# Mutating a nanobody against a Borreliaceae plasmid partition protein

Target, the plasmid partition protein (possibly a single domain): MRMIEGYSFYKVSEAQEILKNKFDYKITKSHLRYKLEVFECYIRIGNIMMIPEDFLKYLTLSLVLFKKNEKYKIEIKKEIKEKMPKFRELIKKG

Starting nanobody, numbered sequentially like the target: DVQLVESGGGLVQPGGSLRLSCAASESLYNIHLIAWYRQGPGEQRELVAVIFSDGTTYYADSVKGRFTISRDNAKNMVYLLMSNLRPEDTAVYYCNRRNKPPWGQGTQVTVSS

Structure prediction before any mutation:
Amino acid sequence: MRMIEGYSFYKVSEAQEILKNKFDYKITKSHLRYKLEVFECYIRIGNIMMIPEDFLKYLTLSLVLFKKNEKYKIEIKKEIKEKMPKFRELIKKG
Amino acid sequence: DVQLVESGGGLVQPGGSLRLSCAASESLYNIHLIAWYRQGPGEQRELVAVIFSDGTTYYADSVKGRFTISRDNAKNMVYLLMSNLRPEDTAVYYCNRRNKPPWGQGTQVTVSS
């Protein structure tokens, strides 16, 4: 876990534990990496994916969706794209 | 473990409003998200709205601008405020947190003149 100006960032293993314990979402690391690529909700530093805490909730949306509902995925990706520049700036400063 | 009980349905005229309630058997402080679903006669259940613990919401296109989901963690309640109701909103409405059994009995909303 890394904290910059009050915002938390997690490695994949840390995000997996938070999703399980806080959000009641049990997911394998390989499946989590897949979802991170689908939503593009991470910042890569070398070989490490860093996930802003604010984006973990979007990964949990699949718990309530039907498999065929791609519209929500598009809306989520748009929100992540709009918010991601802030987190990229924070990572550069830290 | 968490039981969700729907209420507040009824008969309403087109253009009318209705507020549905979803009562949780345990504290909502421990529940990350809750969603409303609906199922019309002979139809598959569909997602209507989602609310996260941080207040973030999502809506189906068919209800956006007309329905508002909200949560009151102190009262262990999630609400669906339905405005400008149309005949196609007629359905049994359910709240659930995983799109999986167990489902409650639901609450019937009928929009008819």

All structures and binding effects here came from computation rather than experiment.

## 1. Candidate F52Y/R98Y/N99L

F52Y/R98Y/N99L was predicted to impair binding, so the starting nanobody remained the working design. Its CDR2 residue Phe52 had rested against target Lys57 and Leu61. In CDR3, Arg98 had formed a salt bridge with target Asp24, and Asn99 had hydrogen-bonded to the target's Leu65 backbone. Neither replacement in CDR3 could preserve those side-chain bonds, but without a reliable pose the cause stayed open.

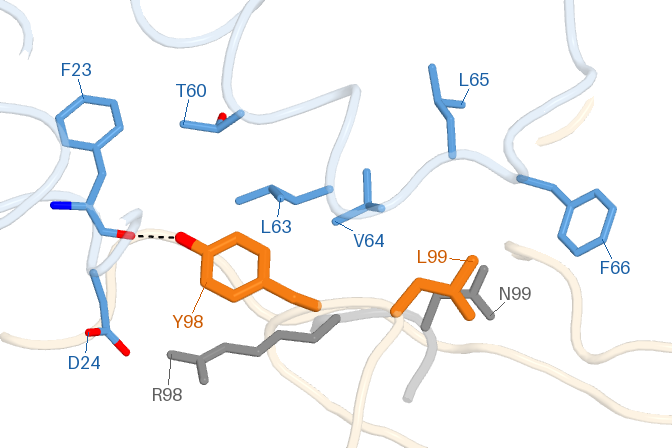
N99L and R98Y near target Asp24, Val64 and Leu65, with old side chains gray, new ones orange and target residues blue. Here and below, any dashes link polar atoms that lie close in one sampled model; the text goes by what most predictions agree on, which may be fewer bonds.

## 2. Candidate Y58F

Y58F was predicted to improve binding and became the working design. Removing this CDR2 hydroxyl cost a hydrogen bond to target Glu79. The ring kept its contacts with target Tyr72 and Ile76 and added Leu61, Glu75 and the target's own Tyr58. Fuller packing in this largely hydrophobic patch apparently outweighed the lost bond.

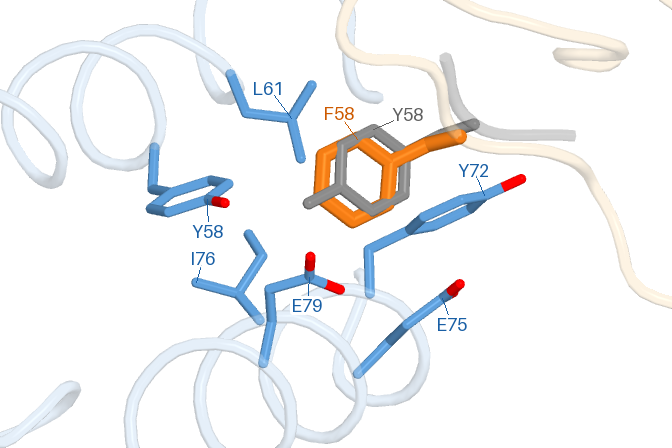
Y58F among target Tyr58, Leu61, Tyr72, Ile76 and Glu79.

## 3. Candidate A35E/D54L/R98G

A35E/D54L/R98G was predicted to impair binding severely. No dependable pose emerged. The mutations put a charge where CDR1's Ala35 had touched target Val64, and removed the binder's salt bridges from Asp54 to target Lys57 and from Arg98 to target Asp24. Any of these could have been costly.

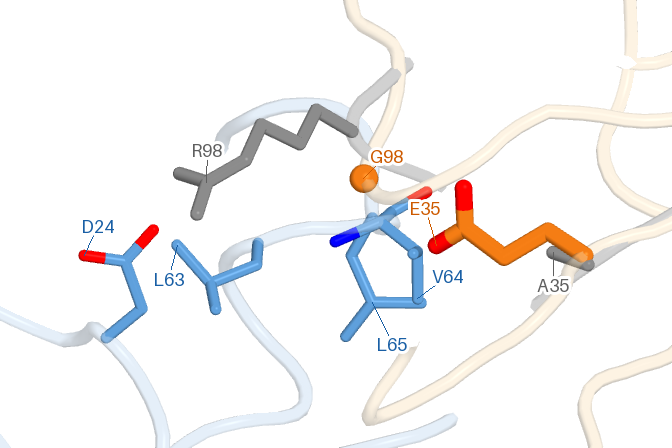
R98G and A35E, overlaid on the earlier pose, near target Asp24 and Val64.

## 4. Candidate Y29F/H32E

Predicted binding was essentially unchanged by Y29F/H32E, which was not kept. In CDR1, neither residue at position 29 made lasting contact. Glu32 still touched target Phe23, but exchanged the histidine's contacts with target Lys57 and Thr60 for a salt bridge to Lys22. Gains and losses may have cancelled.

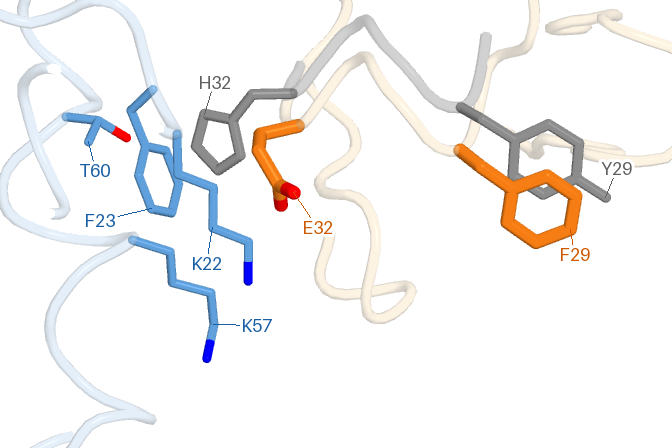
H32E and Y29F with target Lys22, Phe23, Lys57 and Thr60.

## 5. Candidate F52D

On its own, F52D was predicted to impair binding greatly, and the complex could not be placed reliably. Aspartate might seem a good partner for target Lys57, but lysine also has a hydrocarbon stem. Covering that stem and target Leu61 with a ring probably mattered more than matching charges.

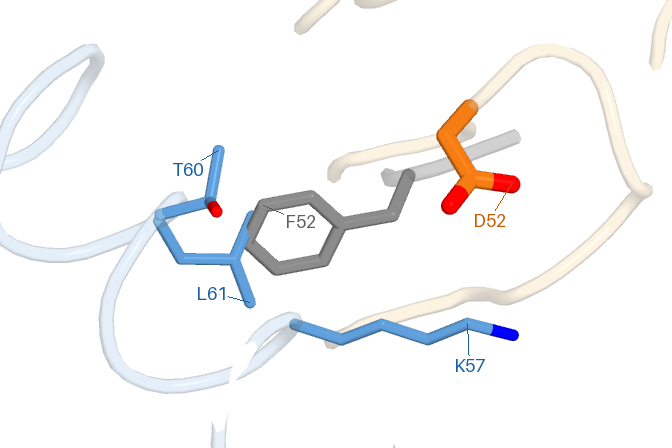
F52D beside target Lys57, Thr60 and Leu61.

## 6. Candidate F58W/K100E

F58W/K100E was predicted to improve binding, and both mutations were carried forward. Binder Trp58 retained most of the phenylalanine's packing, reached target Phe66 and restored a hydrogen bond to target Glu79. An indole offers both a broad face and an NH donor, a plausible advantage here.

The pose also shifted: binder His32 moved from target Lys57 and Thr60 to Lys22, and binder Leu33 gained target Phe23 and Leu65. CDR3 position 100 had no stable contact either way, although its charge reversal may have contributed.

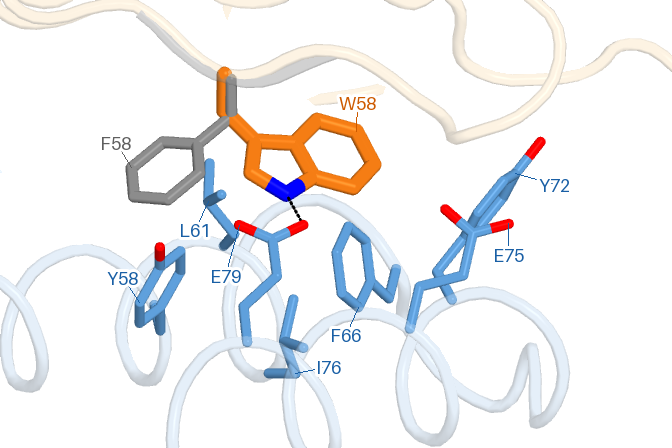
F58W near target Phe66, Tyr72, Ile76 and Glu79, with the old binder overlaid on the new pose.

## 7. Candidate L33I/D54S/Y59I

With L33I/D54S/Y59I, the prediction was impaired binding. Binder Ile33 preserved the contacts with target Phe23 and Leu65, while Ser54 reduced the salt bridge with target Lys57 to a hydrogen bond. CDR2 position 59 lost its glancing contacts, and neighbouring Trp58 lost its bond to target Glu79. The weakened polar pairings may explain the decline.

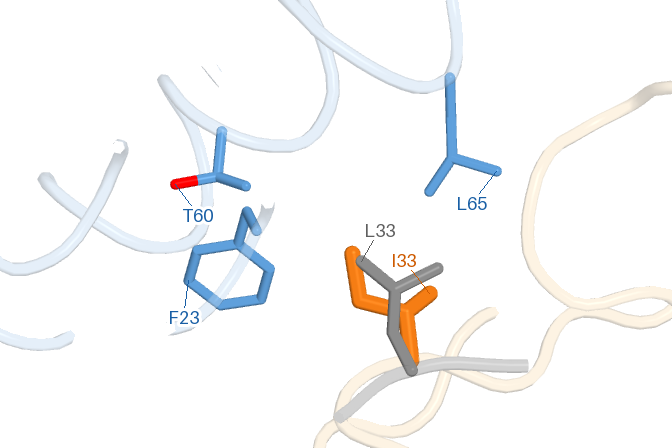
L33I beside target Phe23, Thr60 and Leu65.

## 8. Candidate V50I/D54E

V50I/D54E was predicted to impair binding sharply, and gave no trustworthy pose. Both mutations conserved chemistry but added a carbon. In CDR2, Val50 had fitted against target Leu61 and Leu65, and Asp54 had paired with target Lys57 close to Glu53. One or both sites may have had little room to spare.

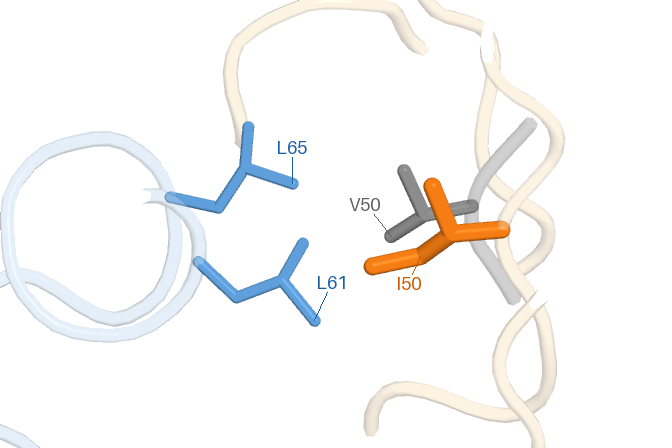
V50I against target Leu61 and Leu65.

## 9. Candidate F52Q

A large impairment of binding was predicted for F52Q, whose pose was uncertain. Binder Phe52 by now lay against target Phe23 as well as Lys57 and Leu61. Glutamine is neutral, so the earlier aspartate result probably reflected the missing ring as well as any effect of charge.

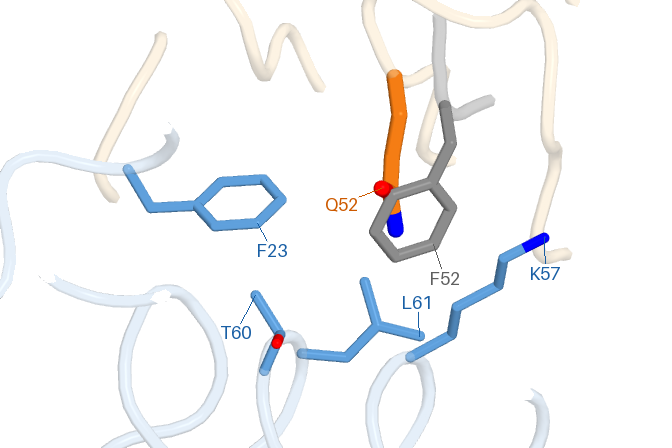
F52Q near target Phe23, Lys57 and Leu61.

## 10. Candidate V50Y

V50Y was predicted to impair binding heavily. The tyrosine still touched target Leu61 and Leu65, but the pose shifted. Framework Glu46 lost its salt bridge to target Lys71, framework Leu47 its backbone hydrogen bond to target Tyr72, and binder Trp58 its contact with target Tyr58. The bulky ring seemed to lever these neighbours away.

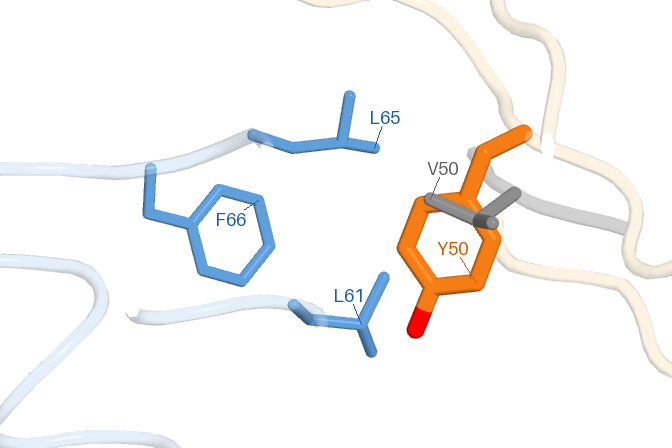
V50Y beside target Leu61, Leu65 and Phe66.

## 11. Candidate L33R/T56W

The pair L33R/T56W was predicted to impair binding. Binder Arg33 traded packing against target Phe23 and Leu65 for a Val64 contact and a hydrogen bond to the Phe23 backbone. In CDR2, Trp56 lay against target Lys57 and Tyr58 but lacked threonine's hydrogen bond to Lys57. As the pose moved, binder Leu47 and Val50 also lost hydrophobic contacts, which new bonds elsewhere apparently did not repay.

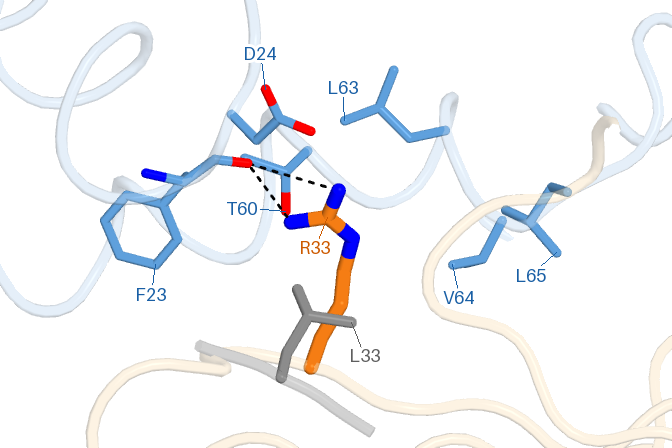
L33R near target Phe23, Val64 and Leu65.

## 12. Candidate F52L/D54S/N99D

F52L/D54S/N99D was predicted to impair binding markedly. The binder lost its ring at 52, its charged partner for target Lys57, and the amide that had bonded to the target's Leu65 backbone. Aspartate cannot normally donate such a bond. With the pose unresolved, these effects could not be separated.

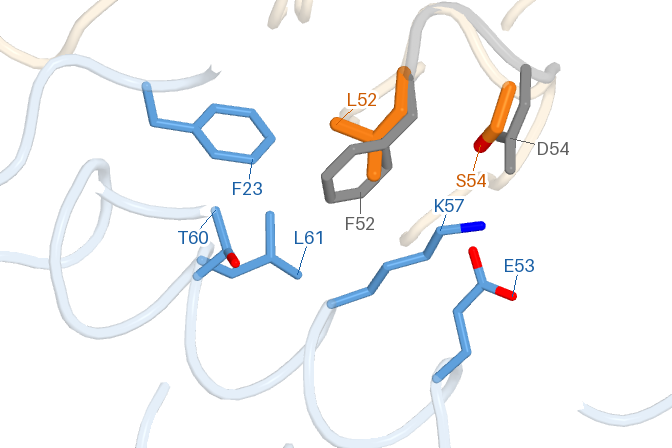
F52L and D54S, overlaid on the earlier pose, near target Phe23, Lys57 and Leu61.

## 13. Candidate F52L/D54Q

For F52L/D54Q, binding was predicted to be greatly impaired, again without a credible pose. Binder Asn99 was intact this time, pointing to CDR2. Leucine may not replace a flat ring against target Phe23 and Leu61, though glutamine's inability to form a salt bridge with target Lys57 could also be responsible.

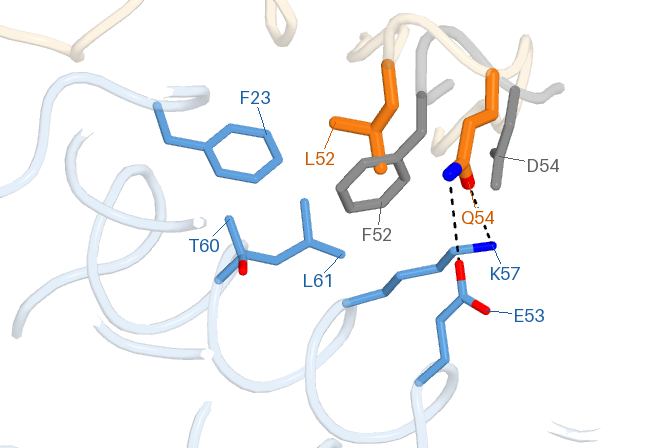
F52L and D54Q with target Phe23, Glu53, Lys57 and Leu61.

## 14. Candidate D54F

D54F alone was predicted to impair binding strongly. The new ring touched target Phe23 and removed a negative charge from beside target Glu53. However, the salt bridge to target Lys57 vanished, as did binder Thr56's hydrogen bond to that lysine and Leu33's contact with target Phe23. Pairing with Lys57 appeared to be worth the nearby repulsion.

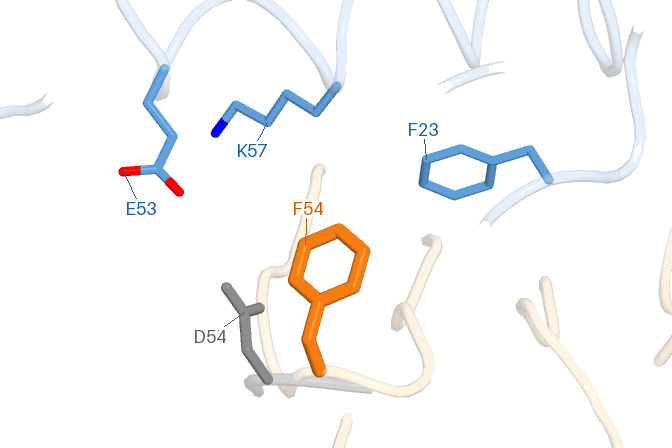
D54F among target Phe23, Glu53 and Lys57.

## 15. Candidate L28I/I34L/T56S

L28I/I34L/T56S was predicted to improve binding, and all three mutations entered the working design. Binder Ser56 kept the hydrogen bond to target Lys57 without threonine's packing, while CDR1 positions 28 and 34 made no persistent contact before or after. Elsewhere, binder Leu33 gained target Val64, Arg98 bonded to the target's Phe23 backbone, and Asn99 settled against target Leu65. The loops may have seated better, but no single mutation could be credited.

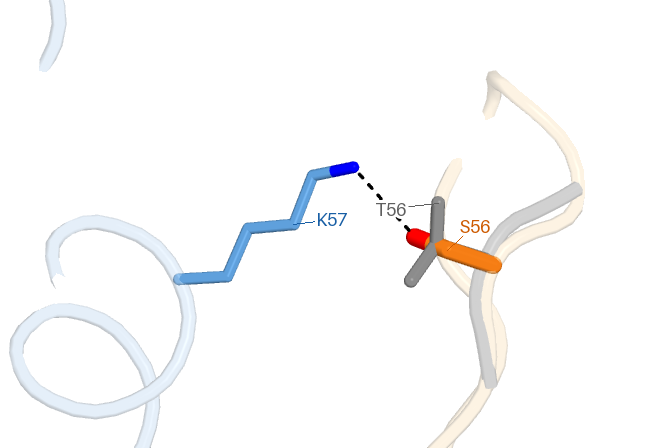
T56S beside target Lys57.

## 16. Candidate H32Y

H32Y was predicted to impair binding. Like histidine, the tyrosine touched target Lys22 and Phe23, yet binder Leu33 lost target Val64 and binder Phe52 lost target Phe23. The larger ring probably disturbed the packing around it.

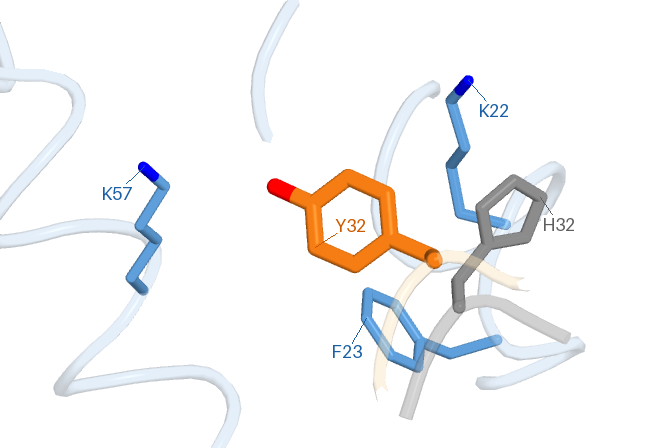
H32Y near target Lys22, Phe23 and Lys57.

## 17. Candidate F52N/D54N/R98S

The prediction for F52N/D54N/R98S was severely impaired binding, with no well-defined pose. Small polar residues replaced the binder's aromatic ring, its acid facing target Lys57, and the arginine that had reached target Phe23 and Val64. The result agreed with earlier changes at 52 and 54 without isolating either.

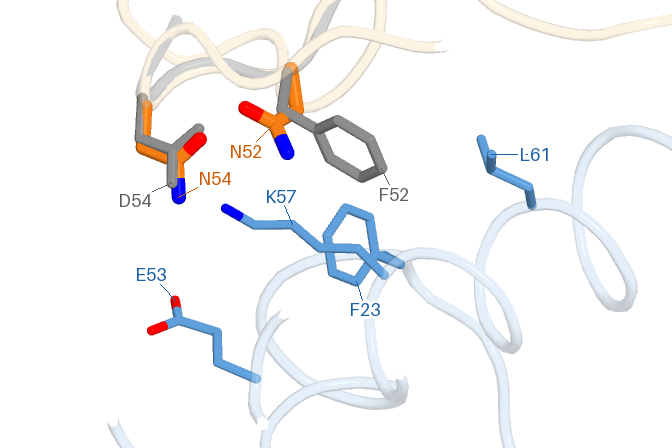
F52N and D54N, overlaid on the earlier pose, near target Phe23, Lys57 and Leu61.

## 18. Candidate H32Y/W58F

H32Y/W58F was predicted to impair binding substantially. The losses seen with H32Y recurred, and binder Val50 lost target Leu65. Binder Phe58 gave up target Phe66, Tyr72 and the hydrogen bond to Glu79. Since H32Y alone had cost less, the comparison supported tryptophan at 58.

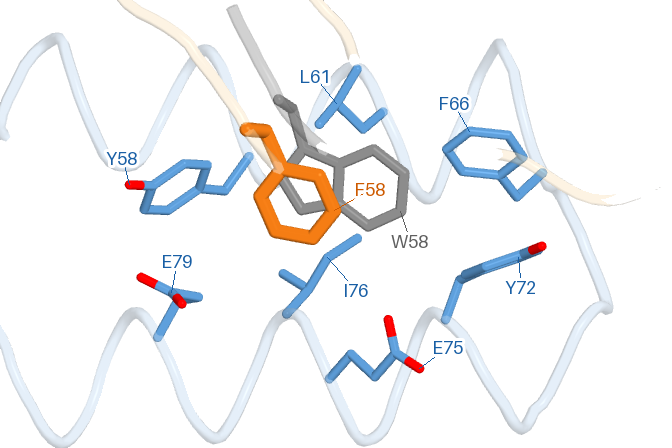
W58F among target Leu61, Phe66, Tyr72, Ile76 and Glu79.

## The final design and what the target wants

Candidate 15 was the best overall. It carried L28I/I34L/T56S/Y58W/K100E relative to the start, had a confidently modelled interface, and was predicted to improve binding greatly.

Final sequence: DVQLVESGGGLVQPGGSLRLSCAASESIYNIHLLAWYRQGPGEQRELVAVIFSDGSTWYADSVKGRFTISRDNAKNMVYLLMSNLRPEDTAVYYCNRRNEPPWGQGTQVTVSS

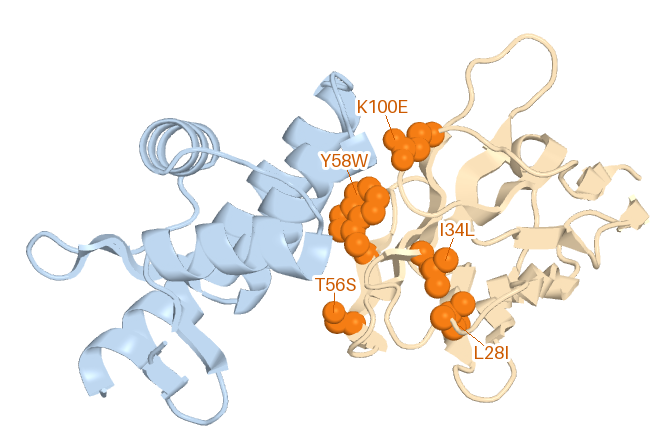
The whole final complex, with the target pale blue, the binder pale orange and side chains that differ from the start as orange spheres.

The predictions favored close hydrophobic packing, led by CDR2. Binder position 58 suited tryptophan, which covered target Tyr58, Leu61, Phe66, Tyr72 and Ile76 while bonding to Glu79. Position 52 suited phenylalanine against target Phe23, Lys57 and Leu61, and position 50 a compact valine against target Leu61 and Leu65. Target Lys57 was best met by aspartate at 54 and a small hydroxyl side chain at 56.

Around this core, the favored design kept binder Leu33 against target Phe23, Val64 and Leu65, and Arg98 and Asn99 as hydrogen-bond donors to the target backbone, though none was tested alone. The framework contributed too, with Leu47 against target Phe66 and Tyr72, and salt bridges from Glu46 to target Lys71 and from Lys64 to target Glu79.

The predictions argued against polar replacements for binder Phe52, against giving up Asp54's salt bridge, and against added bulk at 50 or, less strongly, 32. Even conservative changes at 50, 52 and 54 appeared only in candidates that fared worse, although always alongside other mutations.